# Antibody edits against the BRCT domain of DNA ligase 3

An arginine stands out among the acidic residues on one face of the BRCT domain of human DNA ligase 3, our target. The binder is an antibody Fv. Every structure and binding outcome here is a computed prediction, with none measured.

Target: VLLDIFTGVRLYLPPSTPDFSRLRRYFVAFDGDLVQEFDMTSATHVLGSRDKNPAAQQVSPEWIWACIRKRRLVAPC

Starting design: VH: QVQLVQSGAEVKKPGSSVKVSCKASGYTFTGYSISWVRQAPGQGLEYLGIISPFNDYTNYNEKFKGRVTITADKSTSTAYMELSSLRSEDTAVYYCARLVVTYSRRSDRSAVWGQGTMVTVSS VL: DVVMTQSPLSLPVTLGQPASISCRSSQSLLGEYGDNLLYWFQQRPGQSPRRLIYEASNRDSGVPDRFSGSGSGTDFTLKISRVEAEDVGVYYCMQVRQLPYTFGQGTKLEIK

The two are predicted to dock like this:
């Protein structure tokens, strides 16, 4: 049973992101939700530009790995 | 359990407006979008629009251009759809629905529909 | 808008026999994450729609395994392996790839 680290996180993860397949697999495995580009304004978190959703928390690939290493949500880096 | 409960049937005159409510329960209201769909008697389903209660983002089917307004009240977990300048062809059952579109591992991807609200427009 | 086309529009079926409903889209329904953003709904007479299948091939909880979805891109199929009396109703495909979401015209399944 995997930890539910990302419960409540709705993330836009651009397909162009380096290491996209691994990031997607791990983020979803730990209970994250991915939104599609057309639904980006409903995201809680955006990896990359947040021009279309300034209210979202901007995050990085490193943030995803840090949360997994710490087994909990950590402050965005 | 996830539930959407809608307001009761309405009879309206042409040119007036109707506002239908959709009360959500059993889940985190701000975590999912609410869609509105209608069905004229004997006809198929027609999409009106959507709201994300998280940030009040809306998108409307251009067919209803300027006549439909969708809102949400986070404090009551209730979505609303208002249709103005009513015509007889707006007679239909109006549904709210949670149509889960996110990609996730969670088994609770259930789509839930309200019971429907009949709106009759007649002169 | 993405146009969704169902066939047949009327589907009389003998109890216990299979049924197949086709749905075609005017654009690919493949999402950014590799899933096909196509839903199937059942609407029994006098009831609200009920989702049967999400992402083209996944059954919702509580949906009998006689229902299956398949297809990819622009061509999709809903199959019922053995039709039962409770399966009477109208079946809709719906694309959720882009707004506004759109439905097929519906397929009315009847027992002959």
């Amino acid at each position: 049973v995997l930890l539910d680290i990302f419960t409540g996180v709705r993330l836009y993860l651009p397909p162009s992101t380096p290491d996209f397949s691994r990031l997607r697999r791990y983020f979803v495995a730990f209970d994250g939700d991915l939104v599609q580009e057309f639904d980006m304004t409903s995201a809680t978190h955006v990896l990359g530009s947040r021009d279309k959703n300034p209210a979202a928390q901007q995050v990085s690939p490193e943030w995803i790995w840090a949360c997994i290493r710490k087994r909990r949500l950590v402050a965005p880096c | 359990q996830v539930q959407l409960v809608q307001s009761g049937a309405e009879v309206k005159k042409p040119g007036s407006s109707v506002k239908v409510s959709c009360k959500a329960s059993g889940y985190t209201f701000t975590g999912y979008s609410i869609s509105w769909v209608r069905q004229a008697p004997g006809q198929g389903l027609e999409y009106l629009g959507i709201i994300s209660p998280f940030n009040d983002y809306t998108n409307y089917n251009e067919k209803f251009k300027g006549r439909v307004t969708i809102t949400a009240d986070k404090s009551t977990s209730t979505a609303y759809m208002e249709l103005s300048s009513l015509r007889s062809e707006d007679t239909a059952v109006y549904y709210c629905a949670r149509l889960v579109v996110t990609y996730s591992r969670r088994s609770d991807r259930s789509a839930v529909w309200g019971q429907g609200t009949m709106v009759t427009v007649s002169s | 808008d993405v146009v969704m086309t169902q066939s047949p529009l009327s589907l009389p079926v003998t109890l216990g026999q299979p049924a197949s409903i086709s749905c075609r889209s005017s654009q690919s329904l493949l999402g950014e994450y590799g899933d096909n953003l196509l839903y199937w709904f059942q609407q029994r007479p006098g009831q609200s729609p009920r989702r049967l299948i999400y992402e083209a091939s996944n059954r919702d909880s509580g949906v009998p395994d006689r229902f299956s979805g398949s297809g990819s891109g622009t061509d999709f199929t809903l199959k019922i392996s053995r039709v039962e009396a409770e399966d009477v109703g109208v079946y809709y495909c719906m694309q959720v790839r882009q707004l506004p979401y759109t439905f097929g015209q519906g397929t009315k399944l009847e027992i002959k």

The prefixes H: and L: mark the binder's heavy and light chains. Target residues, such as that arginine, R10, have no prefix. Numbering is sequential along each chain. Each trial edits the template, the best design so far, and is compared with it.

## Trial 1: H:Y103W

Would you expect H:Y103W to help the binder engage the target? No, predicted binding is probably worse, so the tyrosine stays. From CDR-H3, it rests against R24, V28 and L34 and forms a backbone-to-backbone hydrogen bond with L34. Tryptophan may be too bulky here, though the model cannot place it reliably.

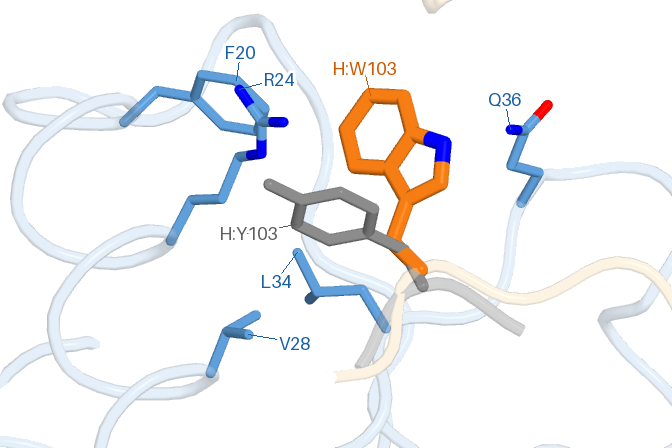
H:Y103W near R24, V28 and L34, with the old side chain gray, the new one orange and target residues blue. Throughout, dashed lines are the polar contacts of just the one model drawn; the discussion ignores those that don't recur across predictions.

## Trial 2: H:N55S

Where does H:N55S stand relative to the template? Level in predicted binding, so it is not adopted. In CDR-H2, asparagine and serine both hydrogen-bond to the T41 backbone, which suggests that either small polar side chain can do the job.

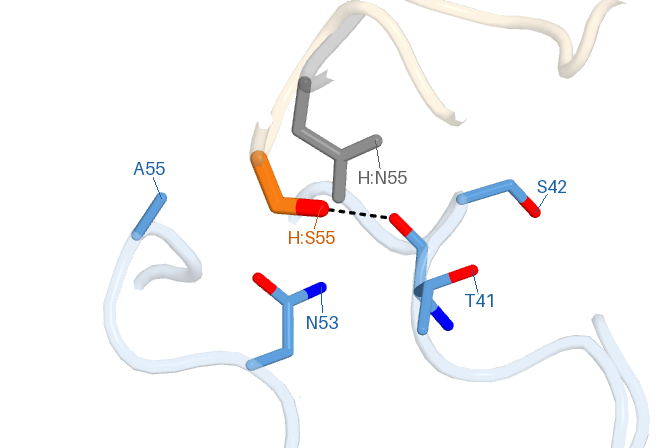
H:N55S beside T41, S42 and N53.

## Trial 3: L:Y33G

Would you keep L:Y33G or drop it? Drop it; predicted binding suffers. This CDR-L1 tyrosine lies against F20, R24, L34, V35 and Q36 and hydrogen-bonds to the backbones of L13 and V35. The variant's placement is uncertain, but glycine has no side chain to replace the ring or hydroxyl, which likely explains the loss.

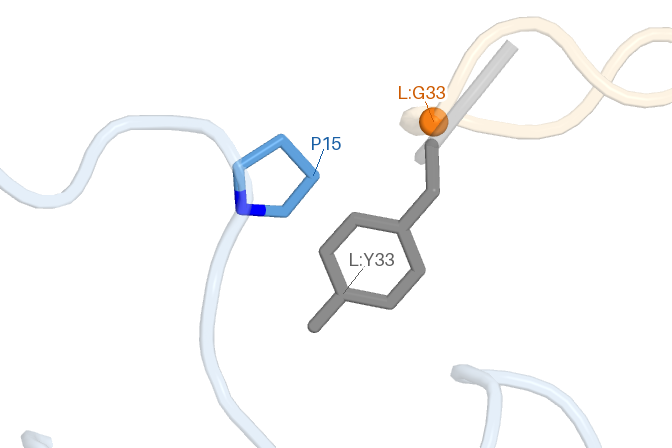
L:Y33G near P15, with the old binder laid onto the new pose.

## Trial 4: H:G31S + H:Y57I

Should H:G31S + H:Y57I help engagement? No, modeled binding seems unaffected, and the template stands. H:S31 in CDR-H1 keeps glycine's backbone hydrogen bond to R10, while H:I57 in CDR-H2 touches T41 as tyrosine does. The pair's result cannot tell us what either edit does alone.

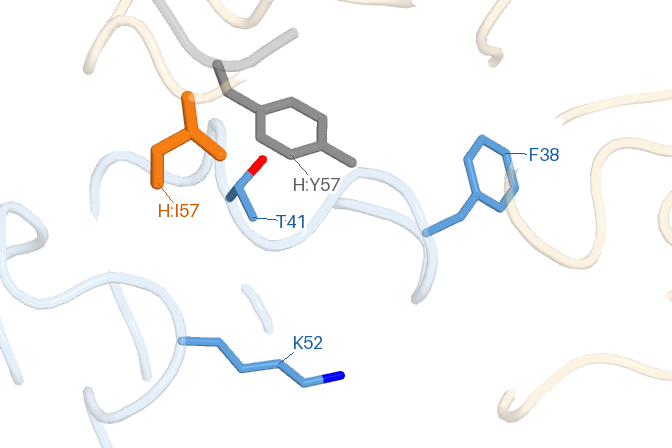
H:Y57I with F38, T41 and K52.

## Trial 5: H:R105A

How does H:R105A compare with the template? About even in the prediction, and the arginine remains. This CDR-H3 residue forms salt bridges with D4 and D31 and a hydrogen bond to the A29 backbone. Alanine cannot form salt bridges and has no dependable modeled position, so the contacts do not explain the tie.

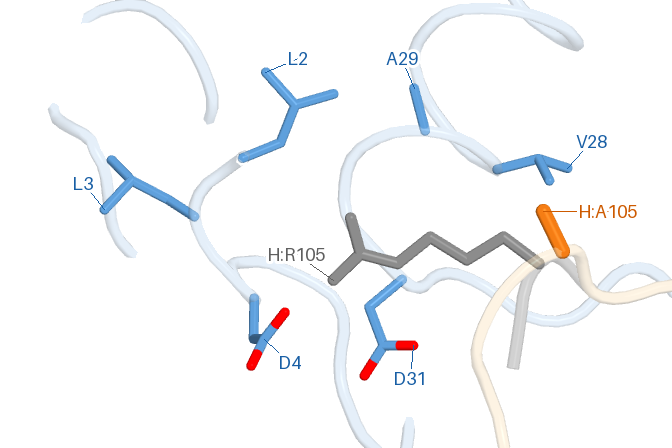
H:R105A near D4, A29 and D31.

## Trial 6: H:T102R

Would you keep H:T102R or drop it? Keep it; predicted binding improves, and this becomes the template. Threonine in CDR-H3 merely touches D33, whereas arginine adds a salt bridge to it. Arginine also lies against the positive R10, but pairing a long, basic side chain with the acid apparently outweighs that repulsion.

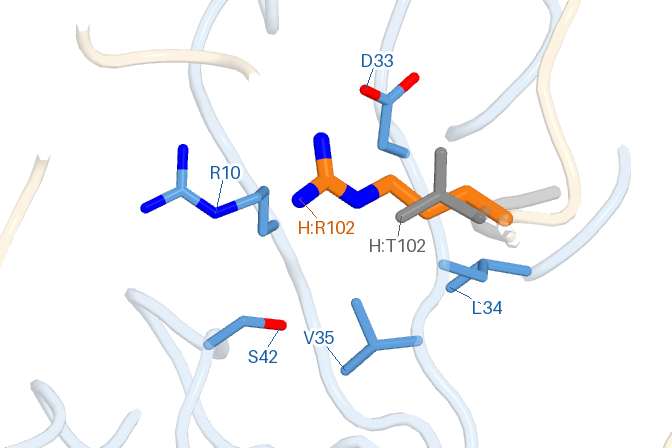
H:T102R with R10, D33 and V35.

## Trial 7: L:E32L

Would you expect L:E32L to help? No, it probably hinders modeled binding and is set aside. The CDR-L1 glutamate touches P15 and the like-charged E37. Leucine removes that repulsion and contacts P15, Q36 and E37, but the binder shifts, losing the backbone bond between H:Y103 and L34. The rearrangement may cost more than the local change gains.

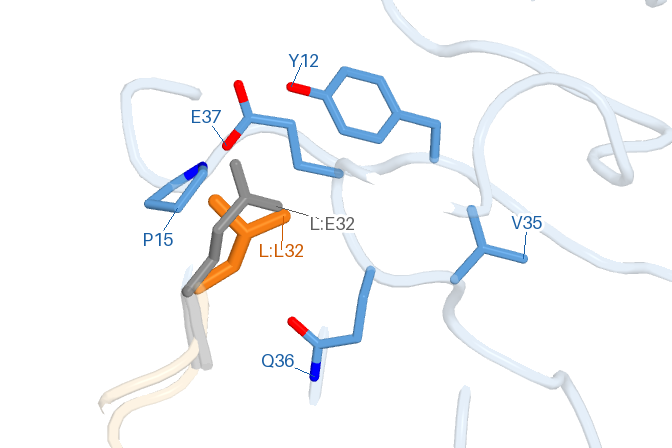
L:E32L beside P15, Q36 and E37.

## Trial 8: H:G31S

Where does H:G31S alone stand against the template? Probably behind in predicted binding, so glycine stays. Glycine bonds to R10 through its backbone; serine both hydrogen-bonds to R10 and leans on it. Nearby, H:T30 loses its bond to R10 and H:R102 its packing against D33, which may account for a cost in this template.

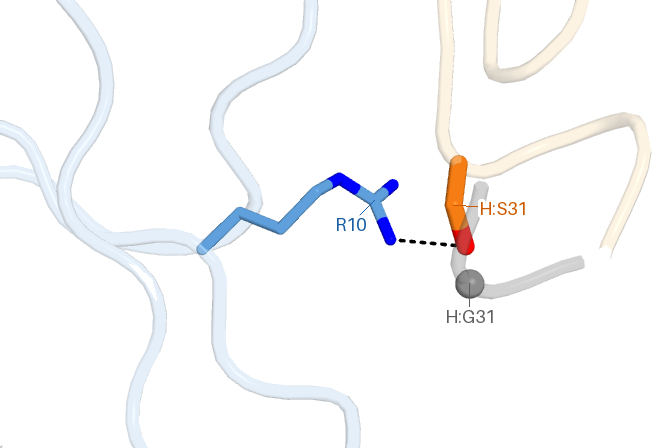
H:G31S next to R10.

## Trial 9: H:F54T

Would you keep H:F54T or drop it? Either way; predicted binding hardly shifts, and the template keeps phenylalanine. The CDR-H2 ring rests on T44, while threonine meets T41 and S42. New hydrogen bonds from H:S52 to those same residues may compensate for the missing ring.

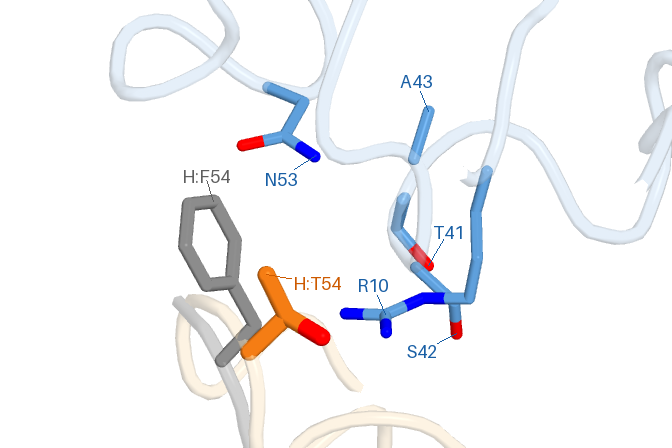
H:F54T near T41 and S42, with the old binder laid onto the new pose.

## Trial 10: H:R102D

Should H:R102D help the binder engage? No, predicted binding is far worse, and the edit is dropped. The model finds no trustworthy placement for it. Aspartate might seem a partner for R10, but it gives up the salt bridge to D33 and would likely repel that acid.

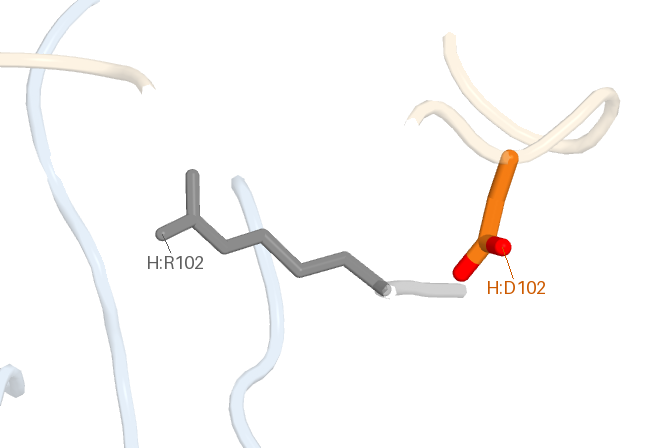
H:R102D, with the old binder laid onto the new pose and no target residue close enough to draw.

## Trial 11: H:R102W

Where does H:R102W rank against the template? Far behind in the prediction, so arginine stays. Tryptophan's contacts cannot be assigned with confidence. A rigid, neutral ring is plausibly a poor substitute for a flexible, charged side chain reaching D33.

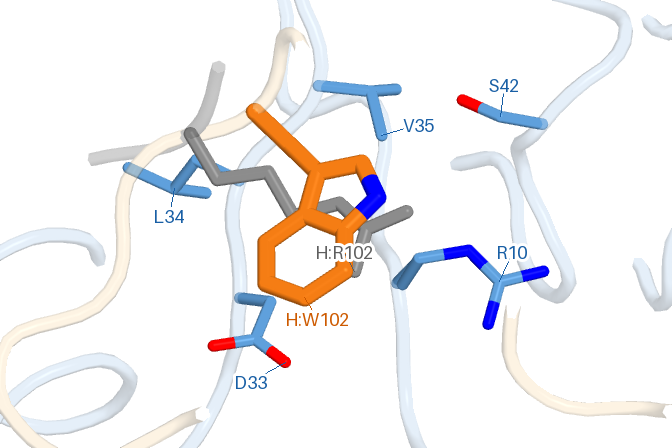
H:R102W with R10, D33 and V35.

## Trial 12: H:Y32D

Is H:Y32D one to keep or drop? Either would do; computed binding is about the same, and the template is unchanged. Neither tyrosine nor aspartate makes lasting contact with the target from this CDR-H1 position, which may be why such different chemistry is tolerated.

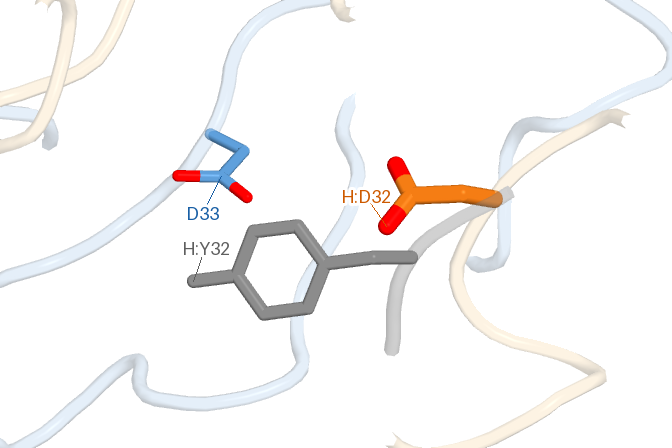
H:Y32D with the target's D33.

## Trial 13: H:R102Y

Would you expect H:R102Y to help? No, it is predicted to hinder engagement and is dropped. Tyrosine hydrogen-bonds to R10 and sits against R10, D33 and V35, but the salt bridge is gone. Threonine, aspartate, tryptophan and tyrosine all trail arginine, suggesting that positive charge matters more here than packing alone.

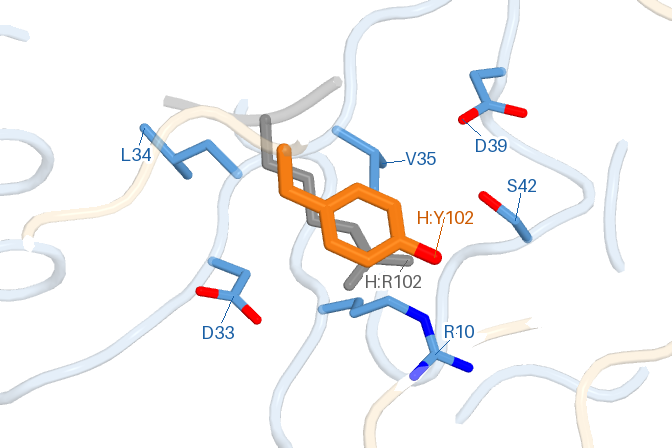
H:R102Y among R10, D33, V35 and D39.

## Trial 14: H:N55S + L:D35N

Where does H:N55S + L:D35N stand? Far ahead in predicted binding, and it becomes the template. H:N55 only grazes T41, whereas serine hydrogen-bonds to its backbone. In CDR-L1, L:D35 has no stable contact, whereas asparagine bonds to Q36 and removes a negative charge near an acidic surface. H:S52 and H:F54 also gain contacts with S42. H:N55S alone is neutral on the starting design, but neither edit is isolated on this template, so the credit goes to the pair.

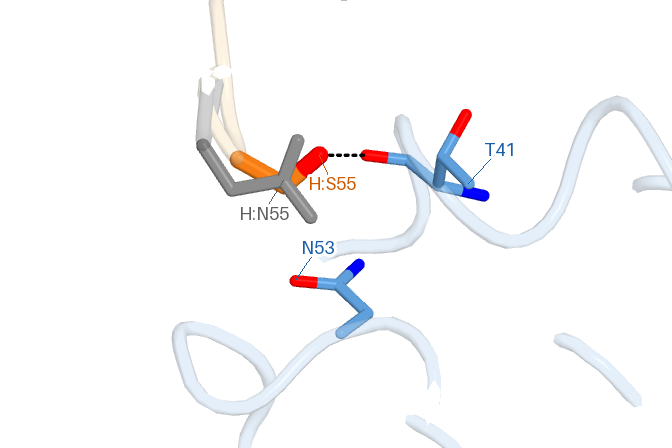
H:N55S near T41 and N53, with the old binder laid onto the new pose.

## Trial 15: H:Y57I

Would you keep H:Y57I or drop it? Keep it; predicted binding improves slightly, and it joins the template. Isoleucine retains tyrosine's contact with T41 and adds N53, while H:S33 gains a hydrogen bond to S42. The benefit may depend on its surroundings, since the paired edit in trial 4 shows neither the N53 contact nor a gain.

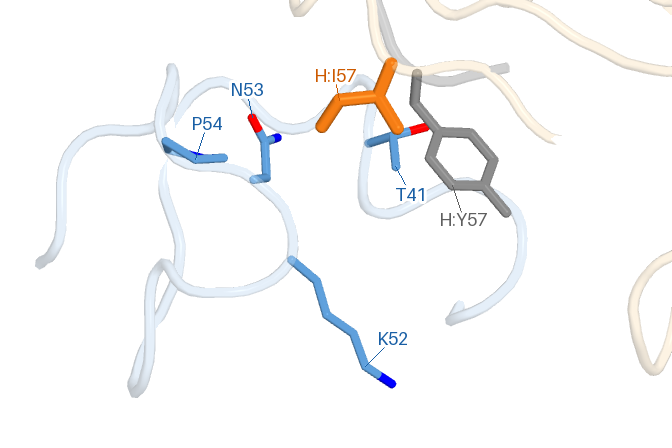
H:Y57I beside T41, K52 and N53.

## Trial 16: L:V96L

Should L:V96L help engagement? No, modeled binding seems unaffected, so valine stays. Valine in CDR-L3 sits against F38, which the longer leucine only brushes. L:N35 and L:E55 lose their bonds to Q36, perhaps offset by new packing of H:Y103 against V28 and L34.

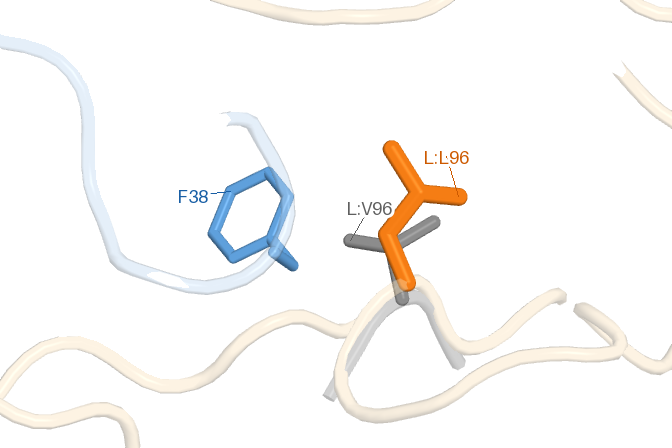
L:V96L next to F38.

## Trial 17: H:G31S

Where does H:G31S stand against the current template? Level in the prediction, and it is not carried forward. Glycine now only skims R10 and S42. Serine adds a hydrogen bond to R10, while H:R105 loses its links to D4 and A29. On none of the templates tried does serine here bring a predicted gain.

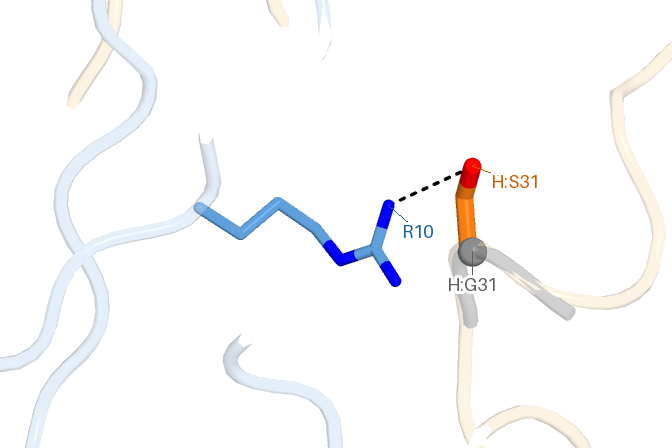
H:G31S beside R10.

## What this target wants from a binder

The best design comes from trial 15. It carries H:N55S + H:Y57I + H:T102R + L:D35N and is predicted to bind far better than the start.

Final design: VH: QVQLVQSGAEVKKPGSSVKVSCKASGYTFTGYSISWVRQAPGQGLEYLGIISPFSDITNYNEKFKGRVTITADKSTSTAYMELSSLRSEDTAVYYCARLVVRYSRRSDRSAVWGQGTMVTVSS VL: DVVMTQSPLSLPVTLGQPASISCRSSQSLLGEYGNNLLYWFQQRPGQSPRRLIYEASNRDSGVPDRFSGSGSGTDFTLKISRVEAEDVGVYYCMQVRQLPYTFGQGTKLEIK

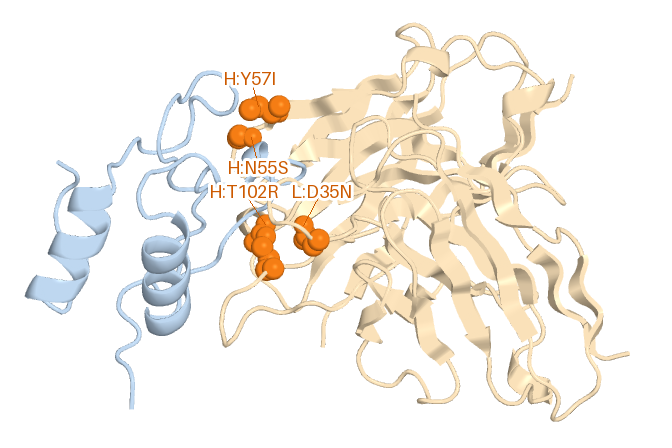
The final complex, with the target pale blue, the binder pale orange and side chains that differ from the start as orange spheres.

The predictions most clearly favor arginine at H:102, which forms salt bridges with D33 and D39 in the final model despite the nearby R10. They also favor tyrosine at L:33, where it lies against P15, F20 and L34 and bonds to the L13 backbone, and they probably prefer tyrosine to tryptophan at H:103. Small, neutral polar residues do well as a pair, with H:S55 bonding to the T41 backbone and L:N35 to Q36. Isoleucine at H:57, against T41 and N53, adds a little.

The predictions argue against acidic or aromatic residues at H:102, glycine at L:33 and probably leucine at L:32. They tolerate the edits tried at H:32, H:54, H:105 and L:96, and give no reason to replace glycine with serine at H:31.